# Point mutations in a minibinder designed against VacJ

Target, VacJ from Gammaproteobacteria: MKMLNRSAISVRLKQPFVDWVNGLDNAQEETVTLAEANQEATVYLVPELDGPEDLGALLEERYLDILENEWLSWEEDSRLWPDNPDRELFDRMIEIEPSFMAFDLDEQAPLMGLPMDEVLDLEAD

Starting minibinder: MSILEKAEEAVELHDRGEITGRELAEIAIDIIKAAKRDKKYSRFKNFVKNLRIARVLAKAEGVDPDKVAITKHILRQLAAYIRRKQ

Predicted complex (target, then binder):
């Protein structure tokens, strides 16, 4: 295994997030439960965190990126996302669990990735 | 052929060099759309994001190894979800 020079945060959705999902027109037939919404939890690799102050600073800088990426999983039309998001909205919708150490158990394969800039800037068809 | 079998076949075809990365991305779009229309899978969290990603990958000129790897990951993620629903 390979120890990474990264920390991680795990994201879980809170009930206000799920309520927003269930208010979307494209969610017309069946409501999504909190448990269903969290079956596919997301992990974000972040710069190394030395303690709780570093987590707070990270979230102040990046909370909107996280929130928008989570909204994109459910609604591609950014005009339907909540208006004027702030840190309070993030805290109401998102629960964070930090992990200060991260290990890669697939040390033989290169870590591959796609810049999300083009994906986040696309509009709904 | 089932959506699961189509997803696995698409990855295997590219692994064997029988299709290009662009062709893989185009096939992925069709598979994701078919899965999204199926009521059994309609609440898969990642359809919206994955469809957008696959469209970006299909339009890219000169598909590189990163884009191929992400396309295969999307298809494998969908296949894993379908298996959990069976």
């Amino acid at each position: 295994m390979k120890m990474l020079n990264r920390s991680a945060i795990s994201v879980r959705l809170k009930q206000p997030f799920v309520d927003w999902v269930n208010g979307l027109d494209n969610a017309q037939e069946e409501t999504v439960t909190l448990a269903e919404a969290n079956q596919e939890a997301t992990v974000y690799l972040v710069p190394e965190l030395d303690g709780p102050e570093d987590l707070g600073a990270l979230l102040e800088e990046r909370y909107l990126d996280i929130l928008e990426n989570e909204w994109l999983s459910w609604e591609e039309d950014s005009r339907l996302w909540p208006d004027n998001p702030d840190r309070e909205l993030f805290d109401r919708m998102i629960e964070i669990e930090p992990s200060f150490m991260a290990f890669d158990l697939d040390e033989q394969a290169p870590l591959m990735g796609l810049p999300m800039d083009e994906v986040l800037d696309l509009e709904a068809d | 052929m089932s959506i699961l079998e189509k997803a696995e076949e698409a990855v295997e075809l590219h692994d064997r060099g029988e299709i290009t990365g662009r062709e893989l991305a185009e096939i992925a779009i069709d598979i994701i759309k078919a899965a999204k229309r199926d009521k059994k899978y309609s609440r898969f969290k990642n359809f919206v994001k994955n469809l957008r990603i696959a469209r970006v990958l299909a339009k890219a000129e000169g598909v590189d190894p990163d884009k191929v790897a992400i396309t295969k990951h999307i298809l494998r993620q969908l296949a894993a979800y379908i298996r959990r629903k069976q």

All structures and effects on binding described here were predicted by computation, not measured.

## 1. Arg52Glu

Arg52Glu, in binder helix 3, underperformed the starting design in silico. The arginine had rested against target Leu72, Glu76, Val119 and Leu122 and hydrogen-bonded to the backbones of Glu76, Val119 and Leu122. Glutamate kept only the packing against Glu76 and brought a negative charge close to target Glu76 and Glu123. Lost contacts and charge repulsion probably both contributed. The starting design remained the template, the best design so far and the basis for the next mutation.

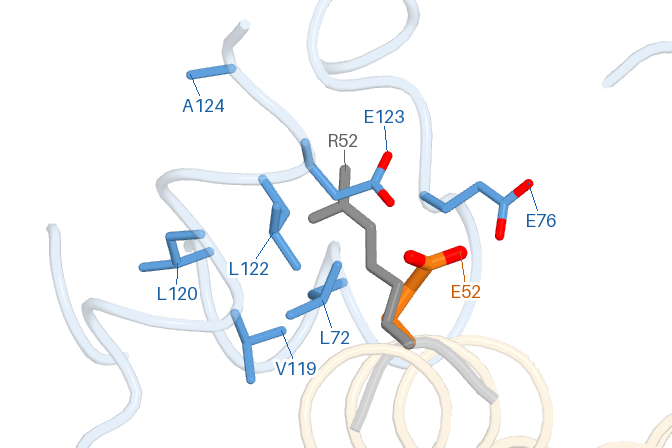
Arg52Glu, with the old side chain in gray, the new one in orange and target residues, including Leu72, Glu76, Val119, Leu122 and Glu123, in blue. Throughout, dashed lines are the polar contacts of just the one model drawn; the text counts only contacts that most of the models share.

## 2. Val48Pro

The design carrying Val48Pro outperformed the template in silico and replaced it. Valine, near the start of helix 3, had touched only target Glu76, whereas proline lay along Ser73, Trp74, Glu75 and Glu76. Nearby, binder Asn46 gained a hydrogen bond to target Ser73, and binder Lys49 a backbone hydrogen bond with target Leu72. Proline is often well tolerated in the first turn of a helix, and its rigid ring may have seated this segment more closely.

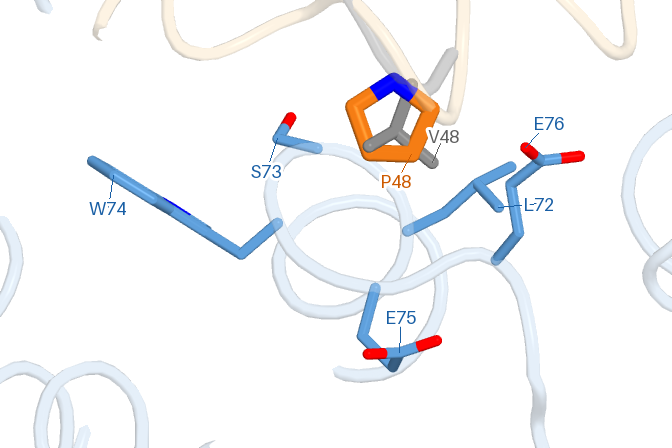
Val48Pro beside target residues Leu72 to Glu76.

## 3. Asp66His

Asp66His, in helix 4, performed about as well as the template in silico and was not retained. Like aspartate, histidine leaned on target Met112. It also hydrogen-bonded to the backbone of target Gly113, while binder Pro65 came into contact with Met112. These additions along the target loop brought no evident predicted benefit.

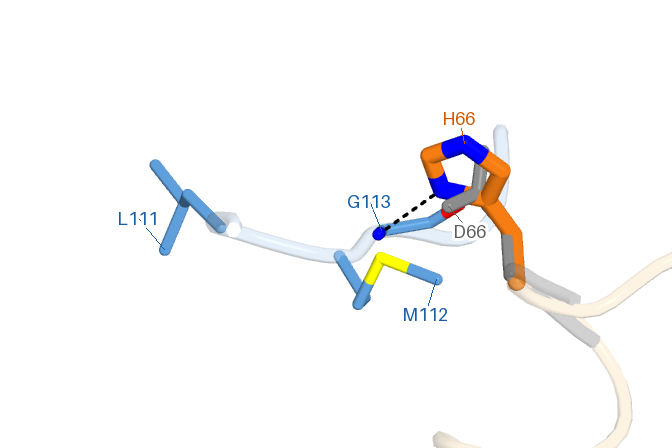
Asp66His with target Leu111, Met112 and Gly113.

## 4. Leu57Ile

In silico, Leu57Ile outperformed the template, and it was carried forward with Val48Pro. Both side chains, in helix 3, packed against target Leu114, so the contacts did not explain the gain. Isoleucine branches closer to the backbone than leucine and may simply have fitted this hydrophobic spot better.

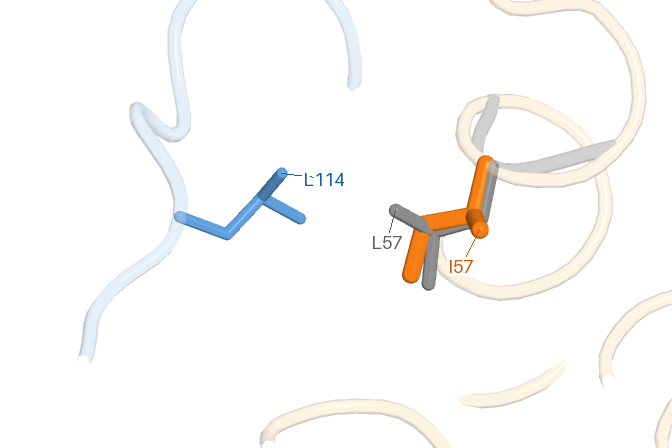
Leu57Ile next to target Leu114.

## 5. Asp66Arg

With Asp66Arg, the binder underperformed the template in silico, and aspartate was kept. Aspartate had packed against target Met112, but arginine only grazed Met112 and Gly113. Salt bridges gained elsewhere, from binder Lys45 to target Glu70 and from binder Arg52 to target Glu123, did not compensate. A long, flexible side chain may have been difficult to settle against this loop.

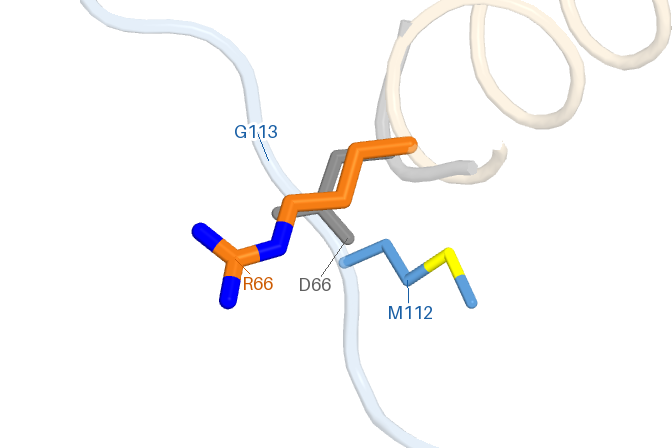
Asp66Arg near target Met112 and Gly113.

## 6. Met1Pro

Met1Pro left performance in silico essentially unchanged and was not adopted. Neither methionine nor proline at the binder's N-terminus made a lasting contact with the target, consistent with a position outside the interface.

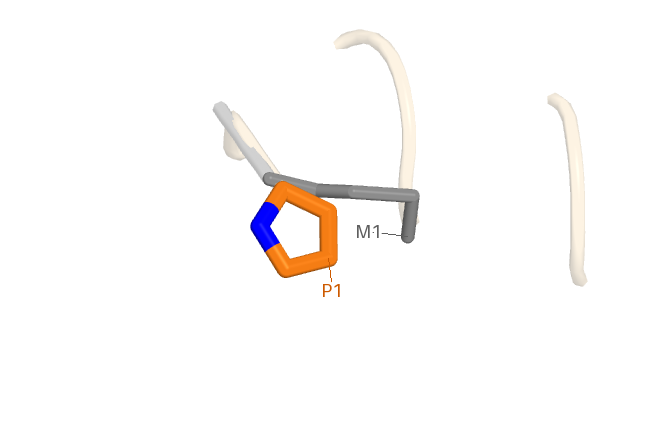
Met1Pro, with no target residue near enough to be shown.

## 7. Pro48Trp

The Pro48Trp design underperformed in silico, so the template kept its proline. Tryptophan preserved the packing against target Trp74, Glu75 and Glu76 but lost that against Ser73. Of valine, proline and tryptophan, only proline touched Ser73, which suggested that local fit and backbone shape mattered more here than hydrophobic bulk.

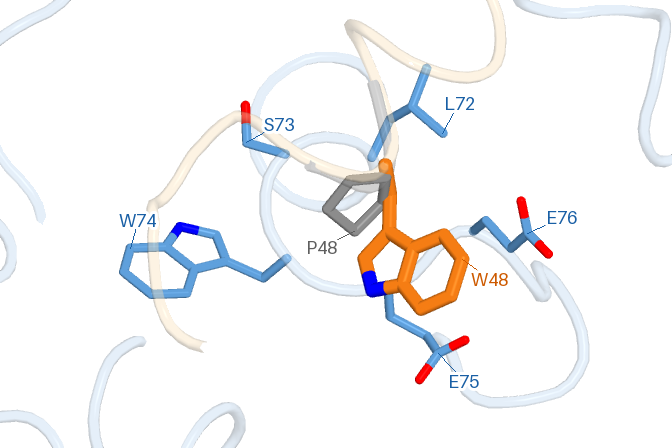
Pro48Trp alongside target residues Leu72 to Glu76.

## 8. Lys49Ile

Lys49Ile, in helix 3, underperformed the template in silico and was dropped. Lysine had hydrogen-bonded to target Asn69, including its backbone, and to Ser73. Isoleucine kept the backbone hydrogen bond with target Leu72 and packed against Leu72, Ser73 and Met116, but its side chain could donate no hydrogen bonds. Binder Asn46 also lost its bond to Ser73, and binder Arg43 its links to target Thr31 and Glu36. Nonpolar packing apparently could not replace these polar interactions.

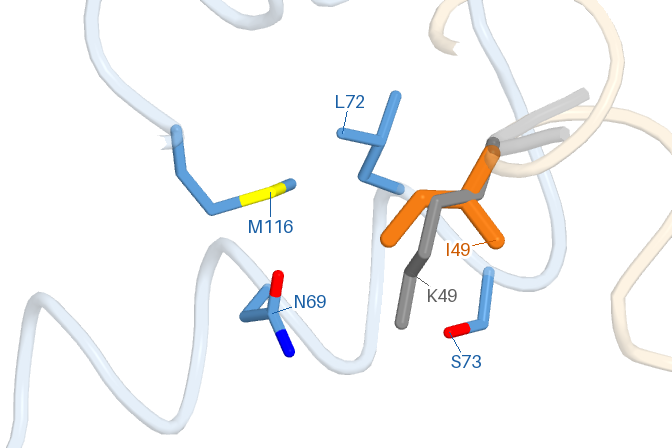
Lys49Ile among target Asn69, Leu72, Ser73 and Met116.

## 9. Arg43Leu

The Arg43Leu design was on a par with the template in silico and was not taken further. From a binder loop, arginine had hydrogen-bonded to the backbones of target Glu30 and Thr31 and formed a salt bridge with Glu36. Leucine merely brushed this region. The arginine's contacts therefore seemed to contribute little overall, perhaps because water competes well for polar groups in loops.

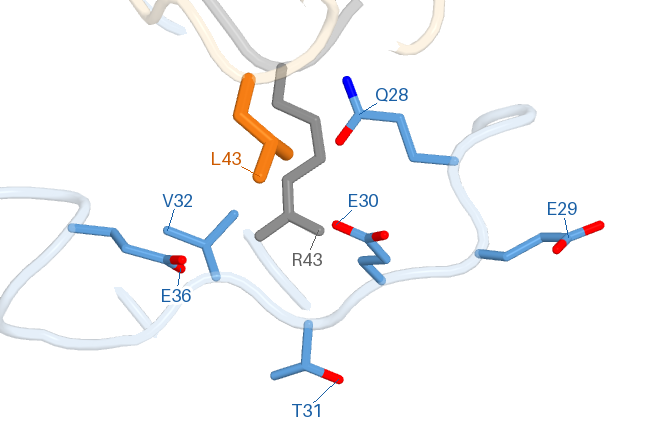
Arg43Leu with target residues Gln28 to Val32 and Glu36.

## 10. Lys39Arg

Lys39Arg made no appreciable difference in silico, and the template stayed as it was. Lysine had made only a glancing contact with target Glu29, and arginine held no persistent contact. The exchange preserved the positive charge at what appeared to be a peripheral position.

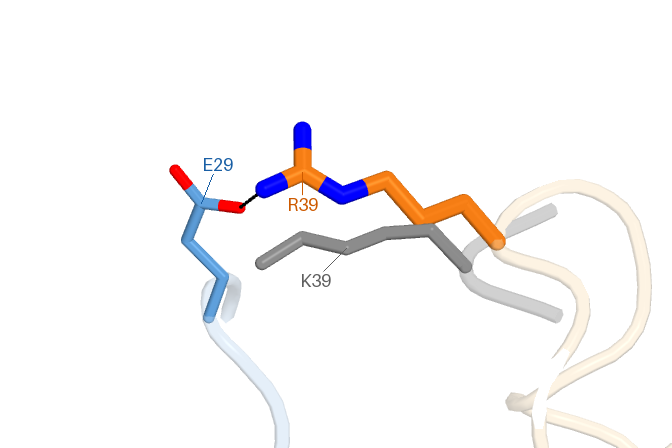
Lys39Arg and target Glu29.

## 11. Lys45Trp

In silico, Lys45Trp roughly matched the template and was not kept. Lysine, in the loop before helix 3, had hydrogen-bonded to the backbones of target Ala37 and Glu40 and rested on Trp74. Tryptophan found no stable partner, and binder Arg43 lost its links to target Thr31 and Glu36. New packing of binder Phe44 against target Val32 and Glu36, and of binder Lys49 against target Met116, may have offset these losses.

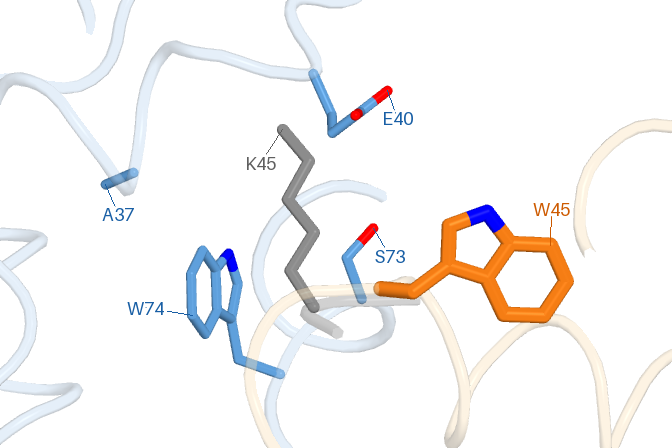
Lys45Trp with target Ala37, Glu40, Ser73 and Trp74.

## 12. Ile70Lys

Ile70Lys, in helix 4, underperformed the template by a wide margin in silico and was discarded. Isoleucine had lain against target Gly113 and Leu114, whereas lysine made no sustained contact. Packing was also lost between binder Ile53 and target Met116, and between binder Ala69 and target Met112. A charged group is costly to bury against nonpolar residues, and it probably loosened the surrounding patch.

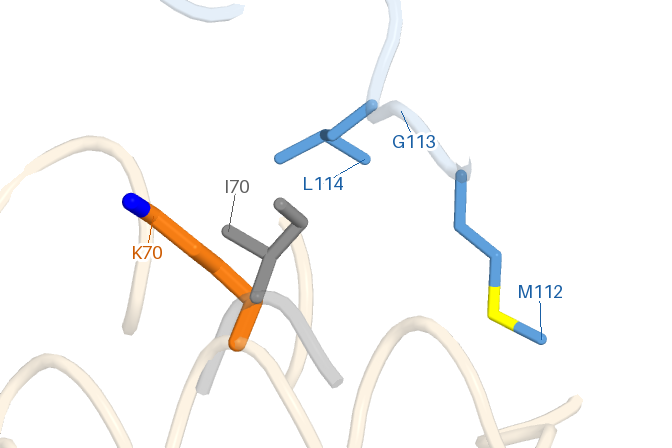
Ile70Lys beside target Met112, Gly113 and Leu114.

## 13. Ala69Lys

The design with Ala69Lys strongly underperformed in silico, and the template retained alanine. The methyl group at this helix 4 position had packed against target Met112, which lysine scarcely touched. Binder Ile53 again lost contact with target Met116. The site seemed to suit a small nonpolar residue, although this mutation could not separate the effect of size from that of charge.

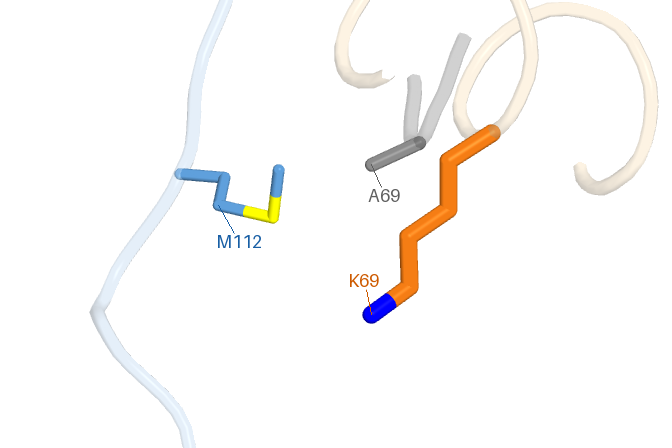
Ala69Lys next to target Met112.

## 14. Asp66Phe

Asp66Phe underperformed the template in silico and was set aside. Phenylalanine extended the packing from target Met112 to Gly113 and Leu114. Elsewhere, binder Arg43 exchanged its bonds with target Glu30, Thr31 and Glu36 for a hydrogen bond to the backbone of Val21. Since histidine was tolerated at position 66 but the larger arginine and phenylalanine were not, excess bulk may have shifted how the binder sat.

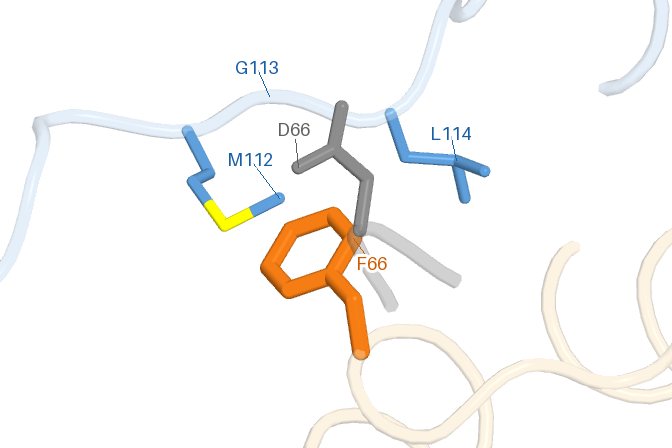
Asp66Phe with target Met112, Gly113 and Leu114.

## 15. Ile70Asn

With Ile70Asn, the binder greatly underperformed in silico, leaving the template unchanged. Asparagine still touched target Leu114 but no longer packed against Gly113, a modest change for so large an effect. Because asparagine is uncharged and fairly compact, this result and that of Ile70Lys together suggested that the position depended on a hydrophobic side chain.

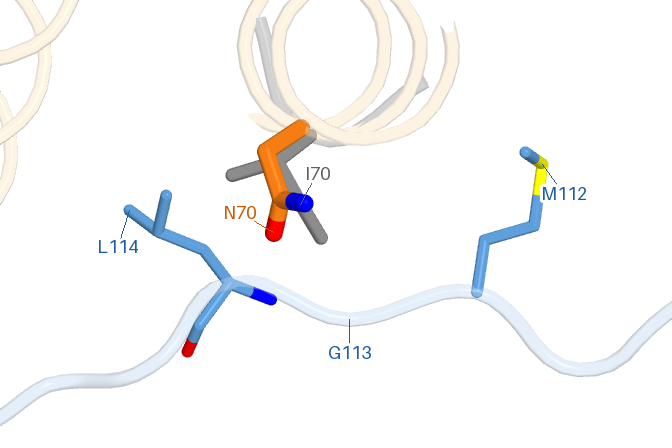
Ile70Asn near target Met112, Gly113 and Leu114.

## 16. Tyr81Lys

The Tyr81Lys design outperformed the template in silico and took its place. Tyrosine, in helix 4, had made no consistent contact with the target, whereas lysine formed a salt bridge with target Glu40. Binder Lys36 also paired with target Glu76, and binder Arg43 traded its bonds with target Glu30, Thr31 and Glu36 for a hydrogen bond to Asn22. The added positive charge probably complemented the acidic surface, although these other rearrangements may have contributed.

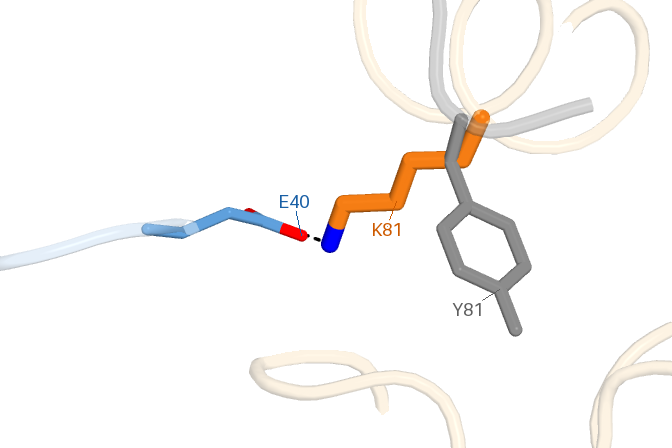
Tyr81Lys and target Glu40.

## 17. Ile53Arg

Ile53Arg, in helix 3, severely underperformed the template in silico and was not carried forward. Isoleucine had nestled among target Leu114, Met116 and Val119, of which arginine reached only Leu114. Binder Lys49 lost its backbone hydrogen bond with target Leu72 and its packing against Met116, and a new salt bridge from binder Lys85 to target Glu30 did not make up the difference. The long, charged side chain was probably incompatible with this hydrophobic cluster.

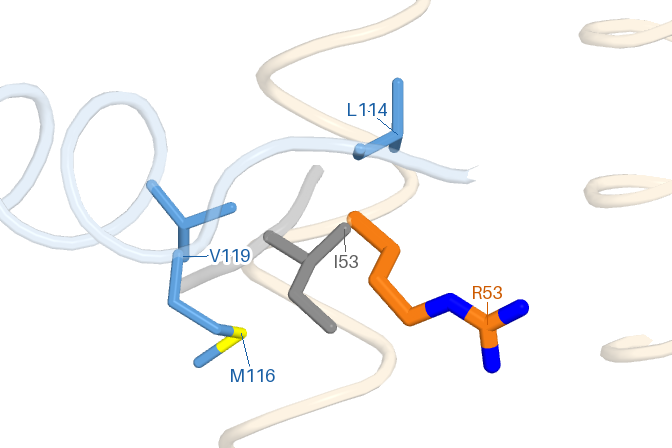
Ile53Arg with target Leu114, Met116 and Val119.

## Final design and target preferences

The best design was Val48Pro/Leu57Ile/Tyr81Lys, which far outperformed the starting design in silico and had a confidently predicted interface.

Final sequence: MSILEKAEEAVELHDRGEITGRELAEIAIDIIKAAKRDKKYSRFKNFPKNLRIARVIAKAEGVDPDKVAITKHILRQLAAKIRRKQ

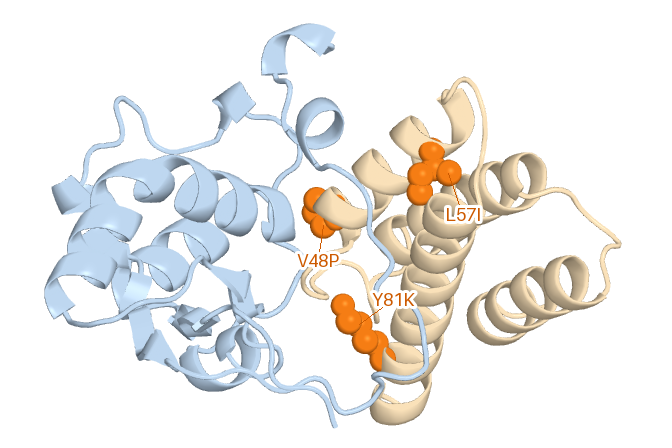
The final complex, with the target in pale blue, the binder in pale orange and the side chains introduced by Val48Pro/Leu57Ile/Tyr81Lys as orange spheres.

Above all, the predictions favored nonpolar binder side chains against the target stretch from Met112 to Val119. Binder Ile53, Ala69 and Ile70 appeared to carry this part of the interface, and the charged or polar replacements tried there caused the largest predicted losses. Shape seemed to matter too, as isoleucine was preferred to leucine at binder position 57. At position 66, aspartate and histidine were favored over the larger arginine and phenylalanine.

Against target Asn69 to Glu76, the predictions favored a compact proline at binder position 48, a hydrogen-bonding lysine at 49 and an arginine at 52 that also reached target Val119. Positive charge was favored at position 81, opposite target Glu40. Binder positions 1, 39, 43 and 45 tolerated the mutations tried, even though Arg43 and Lys45 had made hydrogen bonds in the modelled complex.

Overall, the predictions favored a close-fitting hydrophobic patch bordered by well-placed basic residues. They argued against polar or charged side chains at binder positions 53, 69 and 70, an acidic residue at 52, a nonpolar one at 49, and large side chains at 48 or 66.